# Mutating a nanobody against a Saccharibacteria phosphatase-domain protein

The target was a phosphotyrosine protein phosphatase I domain-containing protein from Candidatus Saccharibacteria.

Target sequence: MRILFVCEGNMMRSQMAEVFYNSLTNSSAATSAGATAETKDHISPRAIEVLDEVGIDGRNLRPKQATPAMVEQADRVVYFPSDFMPDYVKDSPKAELWDVVDPHYHREQGMDLVRTVRDDIRHKVAVLVSKT

Starting nanobody (VHH), numbered sequentially along the chain: AVQLQASGGGFVQPGGSLRLSCAASGFTDDIIIMGWFRQAPGKEREFVSSIIVEDGVINYADSVKGRFTISRDNSKNTVYLQMNSLRAEDTATYYCAKFDVDRFLILKRYWGQGTQVTVSS

This is the structural model for those sequences.
């Protein structure tokens, strides 16, 4: 099964979901993208830090812009809240919303929020994998 | 070692009820999910219901929503599946399952021996 995770920037939430899914399934079946992806050679340093804590090296992960072709190629799509989420994601019959906050908009809560978001996504991915 | 003991299966008429139970030992990992799968003869094993042990979040397959209820006791060692309004298509071997995910994202799946549920008029 091919699954696409989409968040706003592809800097944190969708990247974590991708690597958790692929690690738990020992596969490359998940990929991720952003509604308005950053043009950078790395993901969020805070995401890298919290992934290191669970034994995942995120330094080679790169933000990717979501496209209609990615949605078409996926069997399932999971997206996270963003005001910039395209209709071809939100309106897809393959799509499910995971209501997980974007830590970028809550920087005053520091790394504790980032760890909470990581753990929430890990739990949601574990539940998804457990159903198969 | 993780051990799963499922019980409570049997023969019932359509519209009847059964309660399955599953006793588990060996809770040792970060994420513990317990649940039920079923397999009818000639069909693939399918998901029925699950509960996340630490926060109580529950999931159901669409085919059983409103009819089946998963729960667990206060000791967190036993899960139950209350099956109401049973139909012929619920006939299957029911398996208790436990899924452990450690902090390094290693998944271990454990299965009980199964208990037969037969719904027939």
């Amino acid at each position: 099964m091919r699954i696409l995770f989409v968040c706003e920037g592809n800097m944190m939430r969708s990247q974590m979901a991708e690597v958790f899914y692929n690690s738990l399934t020992n596969s490359s079946a998940a990929t991720s993208a952003g509604a308005t992806a950053e043009t950078k050679d790395h993901i969020s340093p805070r995401a890298i830090e919290v992934l290191d804590e669970v034994g995942i090296d995120g330094r080679n992960l790169r933000p990717k812009q979501a496209t209609p072709a990615m949605v078409e190629q996926a069997d399932r799509v999971v997206y996270f809240p963003s005001d910039f989420m395209p209709d071809y994601v939100k309106d897809s019959p393959k799509a499910e919303l995971w209501d997980v906050v974007d830590p970028h908009y809550h920087r005053e809560q520091g790394m504790d929020l980032v760890r909470t978001v990581r753990d929430d996504i890990r739990h949601k991915v574990a539940v998804l994998v457990s159903k198969t | 070692a993780v051990q799963l003991q499922a019980s409570g299966g049997g023969f019932v008429q359509p519209g009847g009820s059964l309660r399955l139970s599953c006793a588990a030992s060996g809770f040792t990992d970060d994420i513990i999910i317990m649940g039920w799968f079923r397999q009818a003869p000639g069909k693939e094993r399918e998901f029925v219901s699950s509960i996340i042990v630490e926060d109580g979040v529950i999931n159901y397959a669409d085919s059983v929503k409103g009819r089946f209820t998963i729960s667990r006791d206060n000791s967190k060692n036993t899960v139950y599946l209350q099956m109401n309004s049973l139909r012929a298509e619920d006939t299957a071997t029911y398996y208790c399952a436990k899924f452990d995910v450690d902090r390094f994202l290693i998944l271990k799946r454990y299965w009980g021996q199964g208990t037969q549920v037969t719904v027939s008029s």

Binding was never measured, and every structure and outcome below is a computational prediction.

## CDR3 and the surface around target Leu24

Trial 1 combined E54Q in CDR2 with L107Y in CDR3 and was predicted to weaken binding. The binder's Glu54 had only grazed target His123, while its Leu107 lay lightly against target Leu24 and Val129. The variant could not be placed reliably on the target, so there were no new contacts to compare. A tyrosine ring may have been too bulky, but neither mutation was tested alone. The starting design remained the baseline.

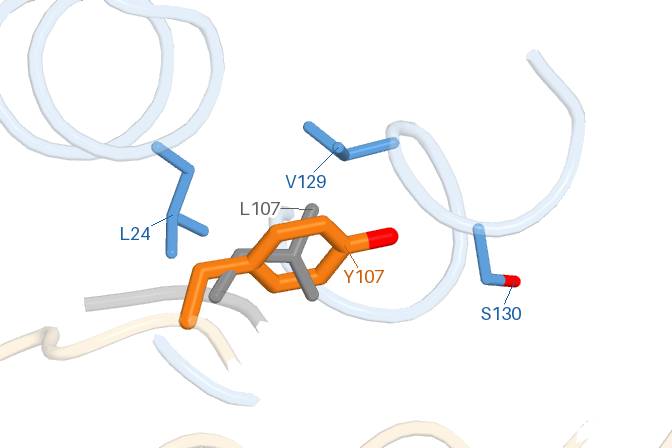
L107Y beside target Leu24, Val129 and Ser130, with the old side chain in gray, the new one in orange and target residues in blue. Only one of the repeated predictions is pictured each time, with dashes for its possible hydrogen bonds; the text counts only contacts that most of the models share.

Trial 2, L105F in CDR3, left predicted binding about the same. The leucine sat in a largely hydrophobic patch formed by target Phe20, Ser23, Leu24, Ile56 and Arg122. Phenylalanine kept these partners and reached target Val54, while the backbones of binder Val101 and Asp102 gained hydrogen bonds to target Arg122. However, binder Ile31 lost its packing against target Ala126, and binder Asn59 its hydrogen bond to target Lys131. Gains and losses plausibly cancelled, and leucine stayed.

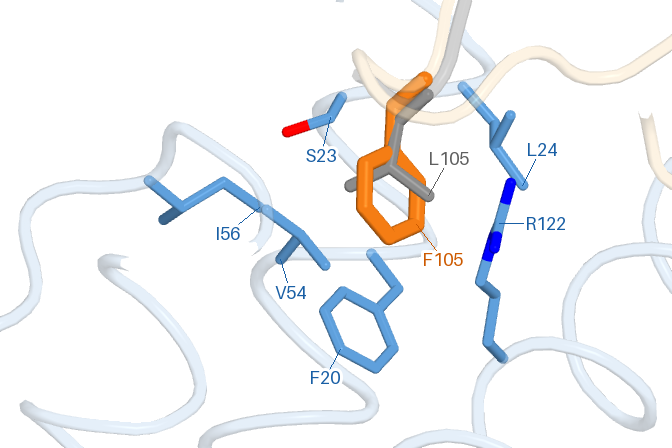
L105F among target Phe20, Ser23, Leu24, Val54, Ile56 and Arg122.

In trial 3, the CDR3 mutations R103G and L107V were computed to be highly unfavorable. Binder Arg103 had made only glancing contact with target Val54 and Arg122, yet the variant had no dependable binding orientation. Glycine may have loosened the loop, or the shorter valine may have supported it less well. Both were discarded.

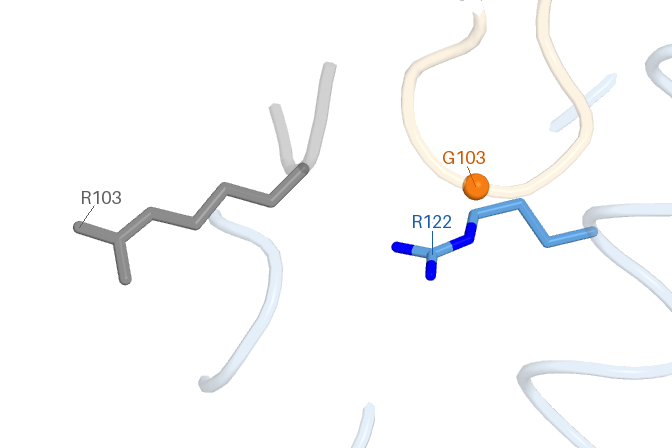
R103G near target Arg122, with the variant superimposed on the baseline's pose.

Trial 4 introduced F99H in CDR3, which was predicted to stabilize the complex. Both rings rested against target Ser130, so the contacts alone did not explain the gain. One reasonable inference is that a smaller, more polar ring suited a neighbor bearing a hydroxyl group. His99 entered the baseline.

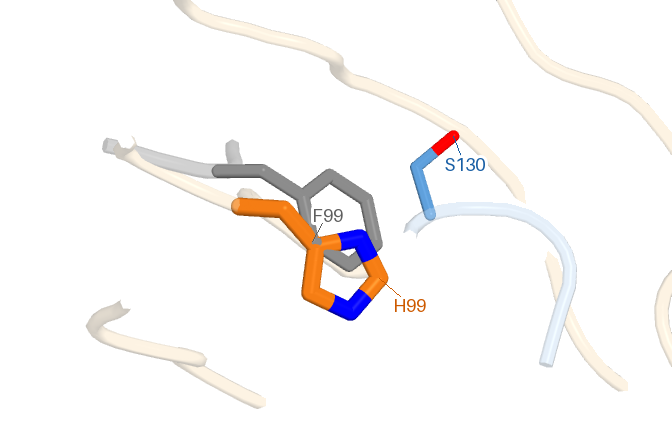
F99H next to target Ser130.

Trial 5 carried L107I and R109I, both in CDR3, and was expected to be a much weaker binder. In the baseline, the binder's Leu107 now packed against target Leu24, and its Arg109 skimmed target Val129 and Thr132. No trustworthy arrangement emerged for the variant, which was dropped. Isoleucine branches close to the backbone and may have distorted the loop at either position, although losing arginine's charge could also have mattered.

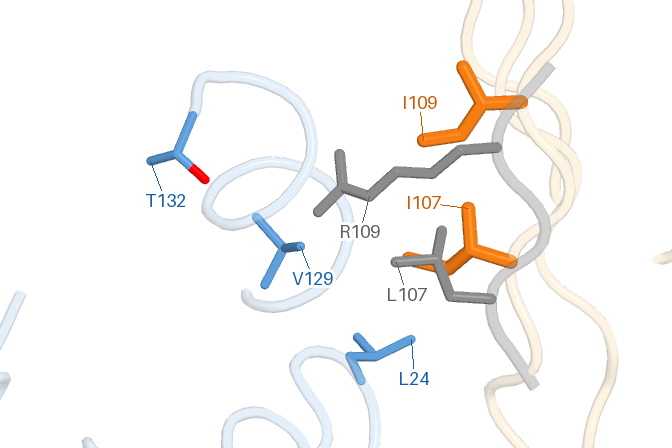
R109I and L107I with target Leu24, Val129 and Thr132.

## The helical face from target His123 to Ser130

Trial 6 paired I52L with V57E in CDR2, and together they were predicted to boost binding. Binder Ile52 had packed against target His123 and Val127, whereas leucine made no persistent contact. At binder position 57, valine had no regular partner and glutamate just reached target Val127. These contacts did not account for the improvement, though glutamate may have suited a solvent-facing edge better than valine. Both mutations were carried forward.

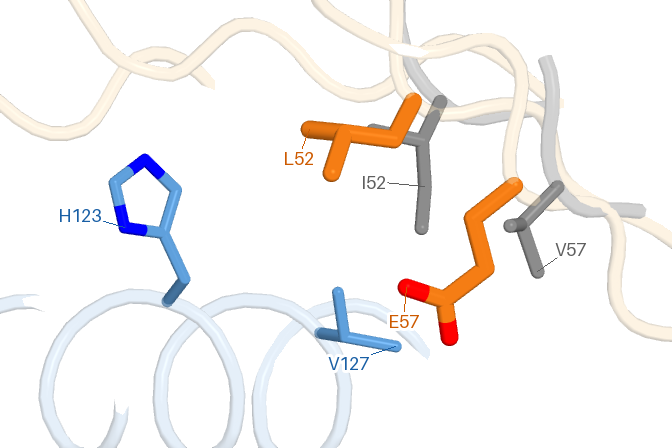
I52L and V57E near target His123 and Val127.

With H99I in CDR3, trial 7 was computed to be roughly neutral. Isoleucine lay against target Ser130 as histidine had. Binder Leu107 gained packing with target Val129, and binder Arg109 a hydrogen bond to the backbone of target Ser130. Meanwhile, the binder's framework Phe37 lost contact with target Thr132, and its Leu105 traded a backbone hydrogen bond to target Ser23 for packing. Since a nonpolar residue did as well as histidine, smaller size seemed a better explanation than polarity for the advantage over phenylalanine. The baseline kept His99.

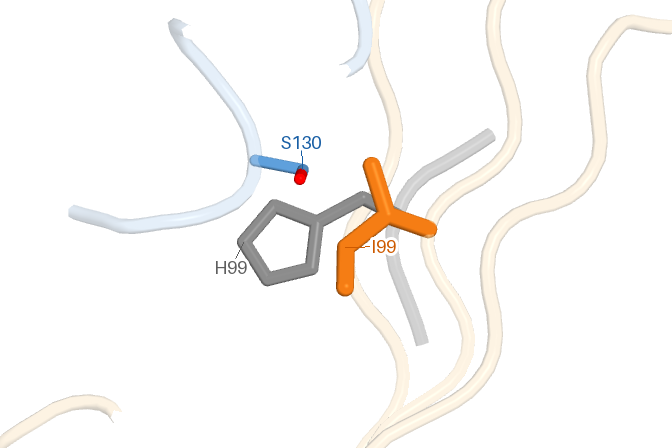
H99I beside target Ser130.

Trial 8, with I33F in CDR1 and L107W in CDR3, was predicted to destabilize the complex severely. Binder Ile33 had fitted against target Ala126, Val127 and Ser130, and binder Leu107 against target Leu24. The variant could not be positioned with any certainty and was set aside. Either aromatic ring might have crowded a space suited to an aliphatic side chain.

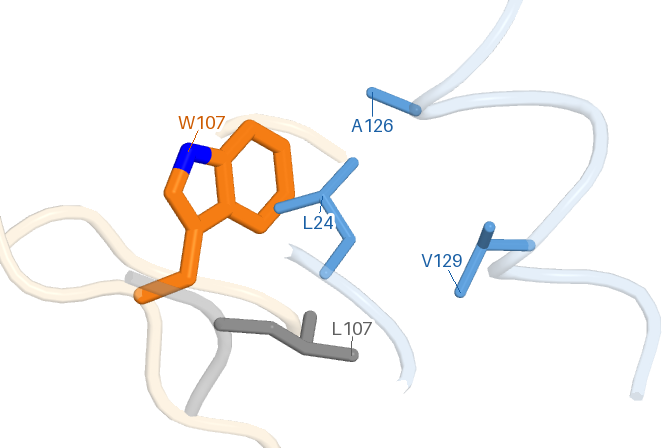
L107W near target Leu24, Ala126 and Val129, with the variant overlaid on the baseline's pose.

## CDR3 around target Arg122

In trial 9, D102S in CDR3 was predicted to strengthen binding. Aspartate and serine both merely brushed target Arg122, so the acid had provided no steady salt bridge. Nearby, binder Leu105 exchanged its backbone hydrogen bond to target Ser23 for packing against that residue. A small neutral side chain may have let the loop settle better, although the same exchange had accompanied no net gain in trial 7. Ser102 joined the baseline.

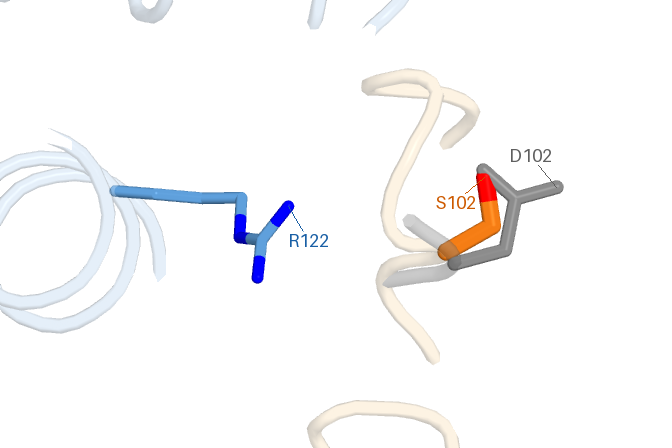
D102S close to target Arg122.

Trial 10 tested R103K in CDR3 and made no appreciable difference to predicted binding. Both residues formed a hydrogen bond to target Arg122 through their backbone, an interaction that swapping one long cationic side chain for another would tend to preserve. Arg103 was retained in the binder.

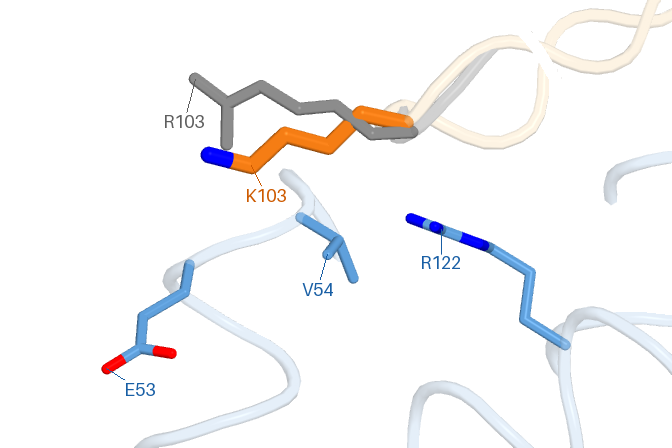
R103K with target Glu53, Val54 and Arg122.

E57S in CDR2 and L105W in CDR3, combined in trial 11, were predicted to diminish binding. Serine gave up glutamate's slight contact with target Val127. Tryptophan kept all of leucine's partners and added a hydrogen bond to the backbone of target Val54, while binder His99 and Arg109 gained hydrogen bonds to the backbone of target Ser130. Against this, the binder lost the packing of Ile31 on target Ala126 and of Phe37 on target Thr132, along with the hydrogen bond from Asn59 to target Lys131. The Ile31 and Asn59 losses echoed L105F, suggesting that a large ring here shifted the binder, though E57S may also have contributed. Neither mutation was kept.

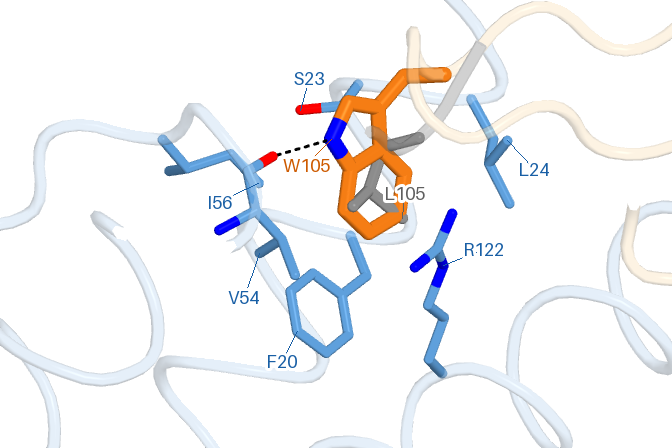
L105W among target Phe20, Ser23, Leu24, Val54, Ile56 and Arg122.

## The loops flanking target Arg122 and His123

Trial 12 brought together D29A in CDR1 and L52V in CDR2, a pair computed to be favorable. Neither residue at binder position 29 had a lasting target contact, but valine packed against target His123, which leucine had only grazed. Binder Asp30 gained a salt bridge with target Arg122 and binder Glu57 a hydrogen bond to target His123, while binder Val101 lost its packing with target Ala126. The smaller side chains may have allowed these acids to approach their partners, though the credit could not be divided. Both mutations passed into the baseline.

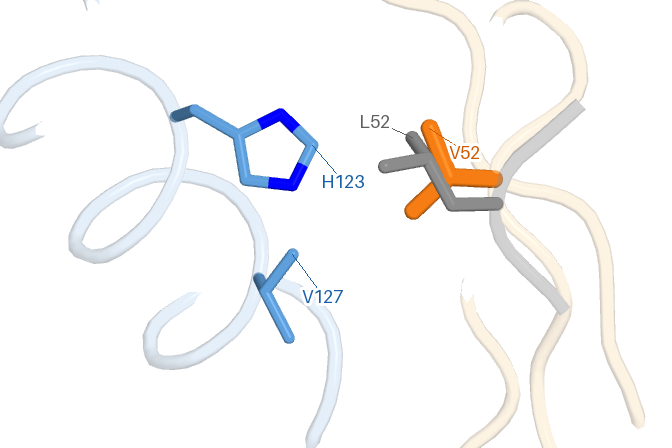
L52V beside target His123 and Val127.

Trial 13, D55N in CDR2, was expected to bind about as well as the baseline. Acid and amide alike made only marginal contact with target His123, suggesting that charge mattered little at this peripheral position. The aspartate stayed.

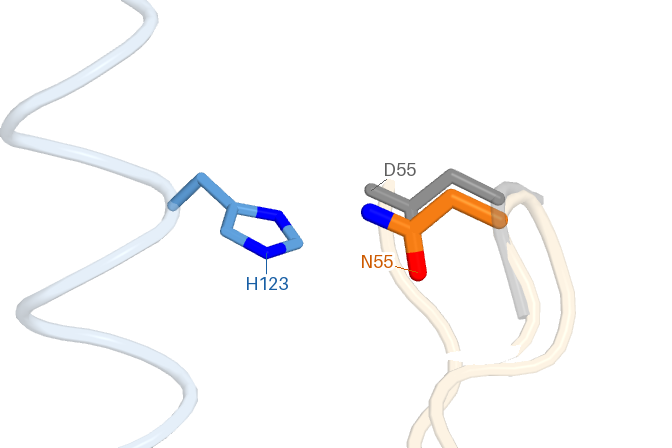
D55N near target His123.

In trial 14, I31W in CDR1 and S102K in CDR3 were predicted to weaken binding greatly. Binder Ile31 had rested against target Arg122 and Ala126; tryptophan kept Ala126 but switched from Arg122 to His123. Lysine lost serine's light contact with target Arg122. The salt bridge from binder Asp30 disappeared, as did the packing of binder Val101 on target Leu24 and binder Leu105 on target Val54. Tryptophan's bulk, repulsion between lysine and the target arginine, or both could have been responsible. The baseline was unchanged.

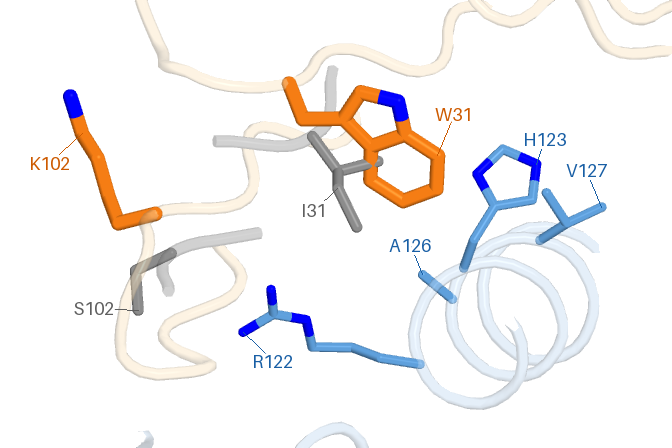
I31W and S102K with target Arg122, His123, Ala126 and Val127.

Trial 15 made L105I in CDR3, and predicted binding held about level. Isoleucine covered the same hydrophobic patch and added a hydrogen bond from its backbone to target Ser23. The patch apparently accepted either isomer, and leucine was retained.

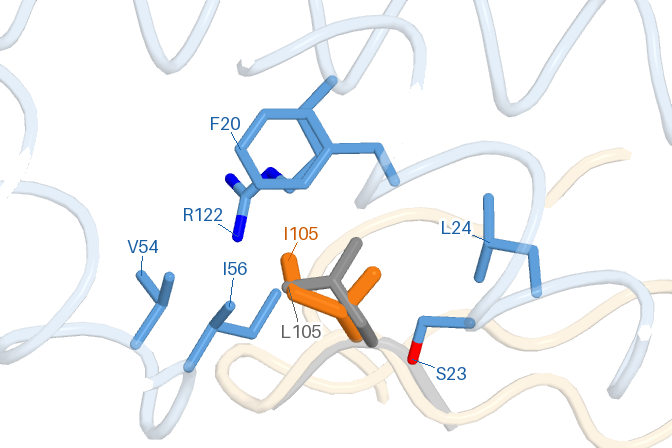
L105I among target Phe20, Ser23, Leu24, Val54, Ile56 and Arg122.

## The interface as a whole

The best design overall came from trial 12 and was expected to be a much stronger binder than the start. Its net mutations were D29A, I52V, V57E, F99H and D102S.

Final sequence: AVQLQASGGGFVQPGGSLRLSCAASGFTADIIIMGWFRQAPGKEREFVSSIVVEDGEINYADSVKGRFTISRDNSKNTVYLQMNSLRAEDTATYYCAKHDVSRFLILKRYWGQGTQVTVSS

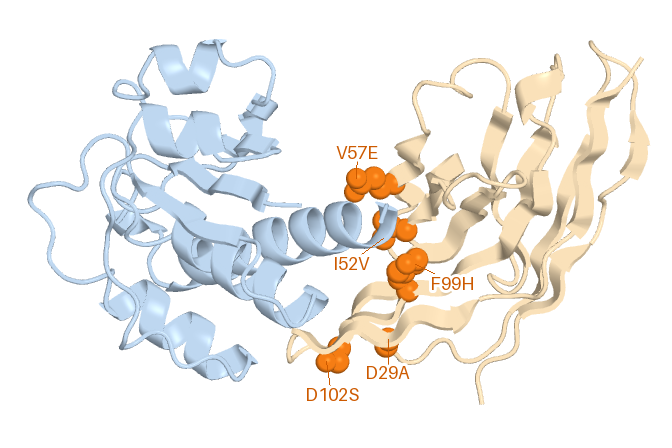
The final complex, with the target in pale blue, the binder in pale orange and side chains that differ from the start as orange spheres.

The predictions favored a hydrophobic core with a polar rim. In CDR3, leucine or isoleucine at 105 covered the patch around target Phe20, Leu24, Val54 and Ile56, supported by binder Val101, Phe104 and Leu107. The binder's aliphatic Ile31, Ile33 and Val52 lined the target helix from Arg122 to Ser130, where histidine or isoleucine at binder position 99 was preferred to phenylalanine. Framework Phe37 and Phe47 lay against target Lys131.

At the rim, the favored design paired binder Asp30 with target Arg122, binder Glu57 with target His123 and binder Asn59 with target Lys131. Its Arg103 and Arg109 formed hydrogen bonds to the target backbone at Glu53 and Val129, respectively, and a small neutral serine suited binder position 102.

The predictions gave no reason to add bulk: aromatic replacements at binder positions 31, 33, 105 and 107 appeared only in neutral or unfavorable variants. They also argued for caution with lysine at 102, glycine at 103, isoleucine at 109 and any replacement of Leu107, although each was tested only alongside another mutation.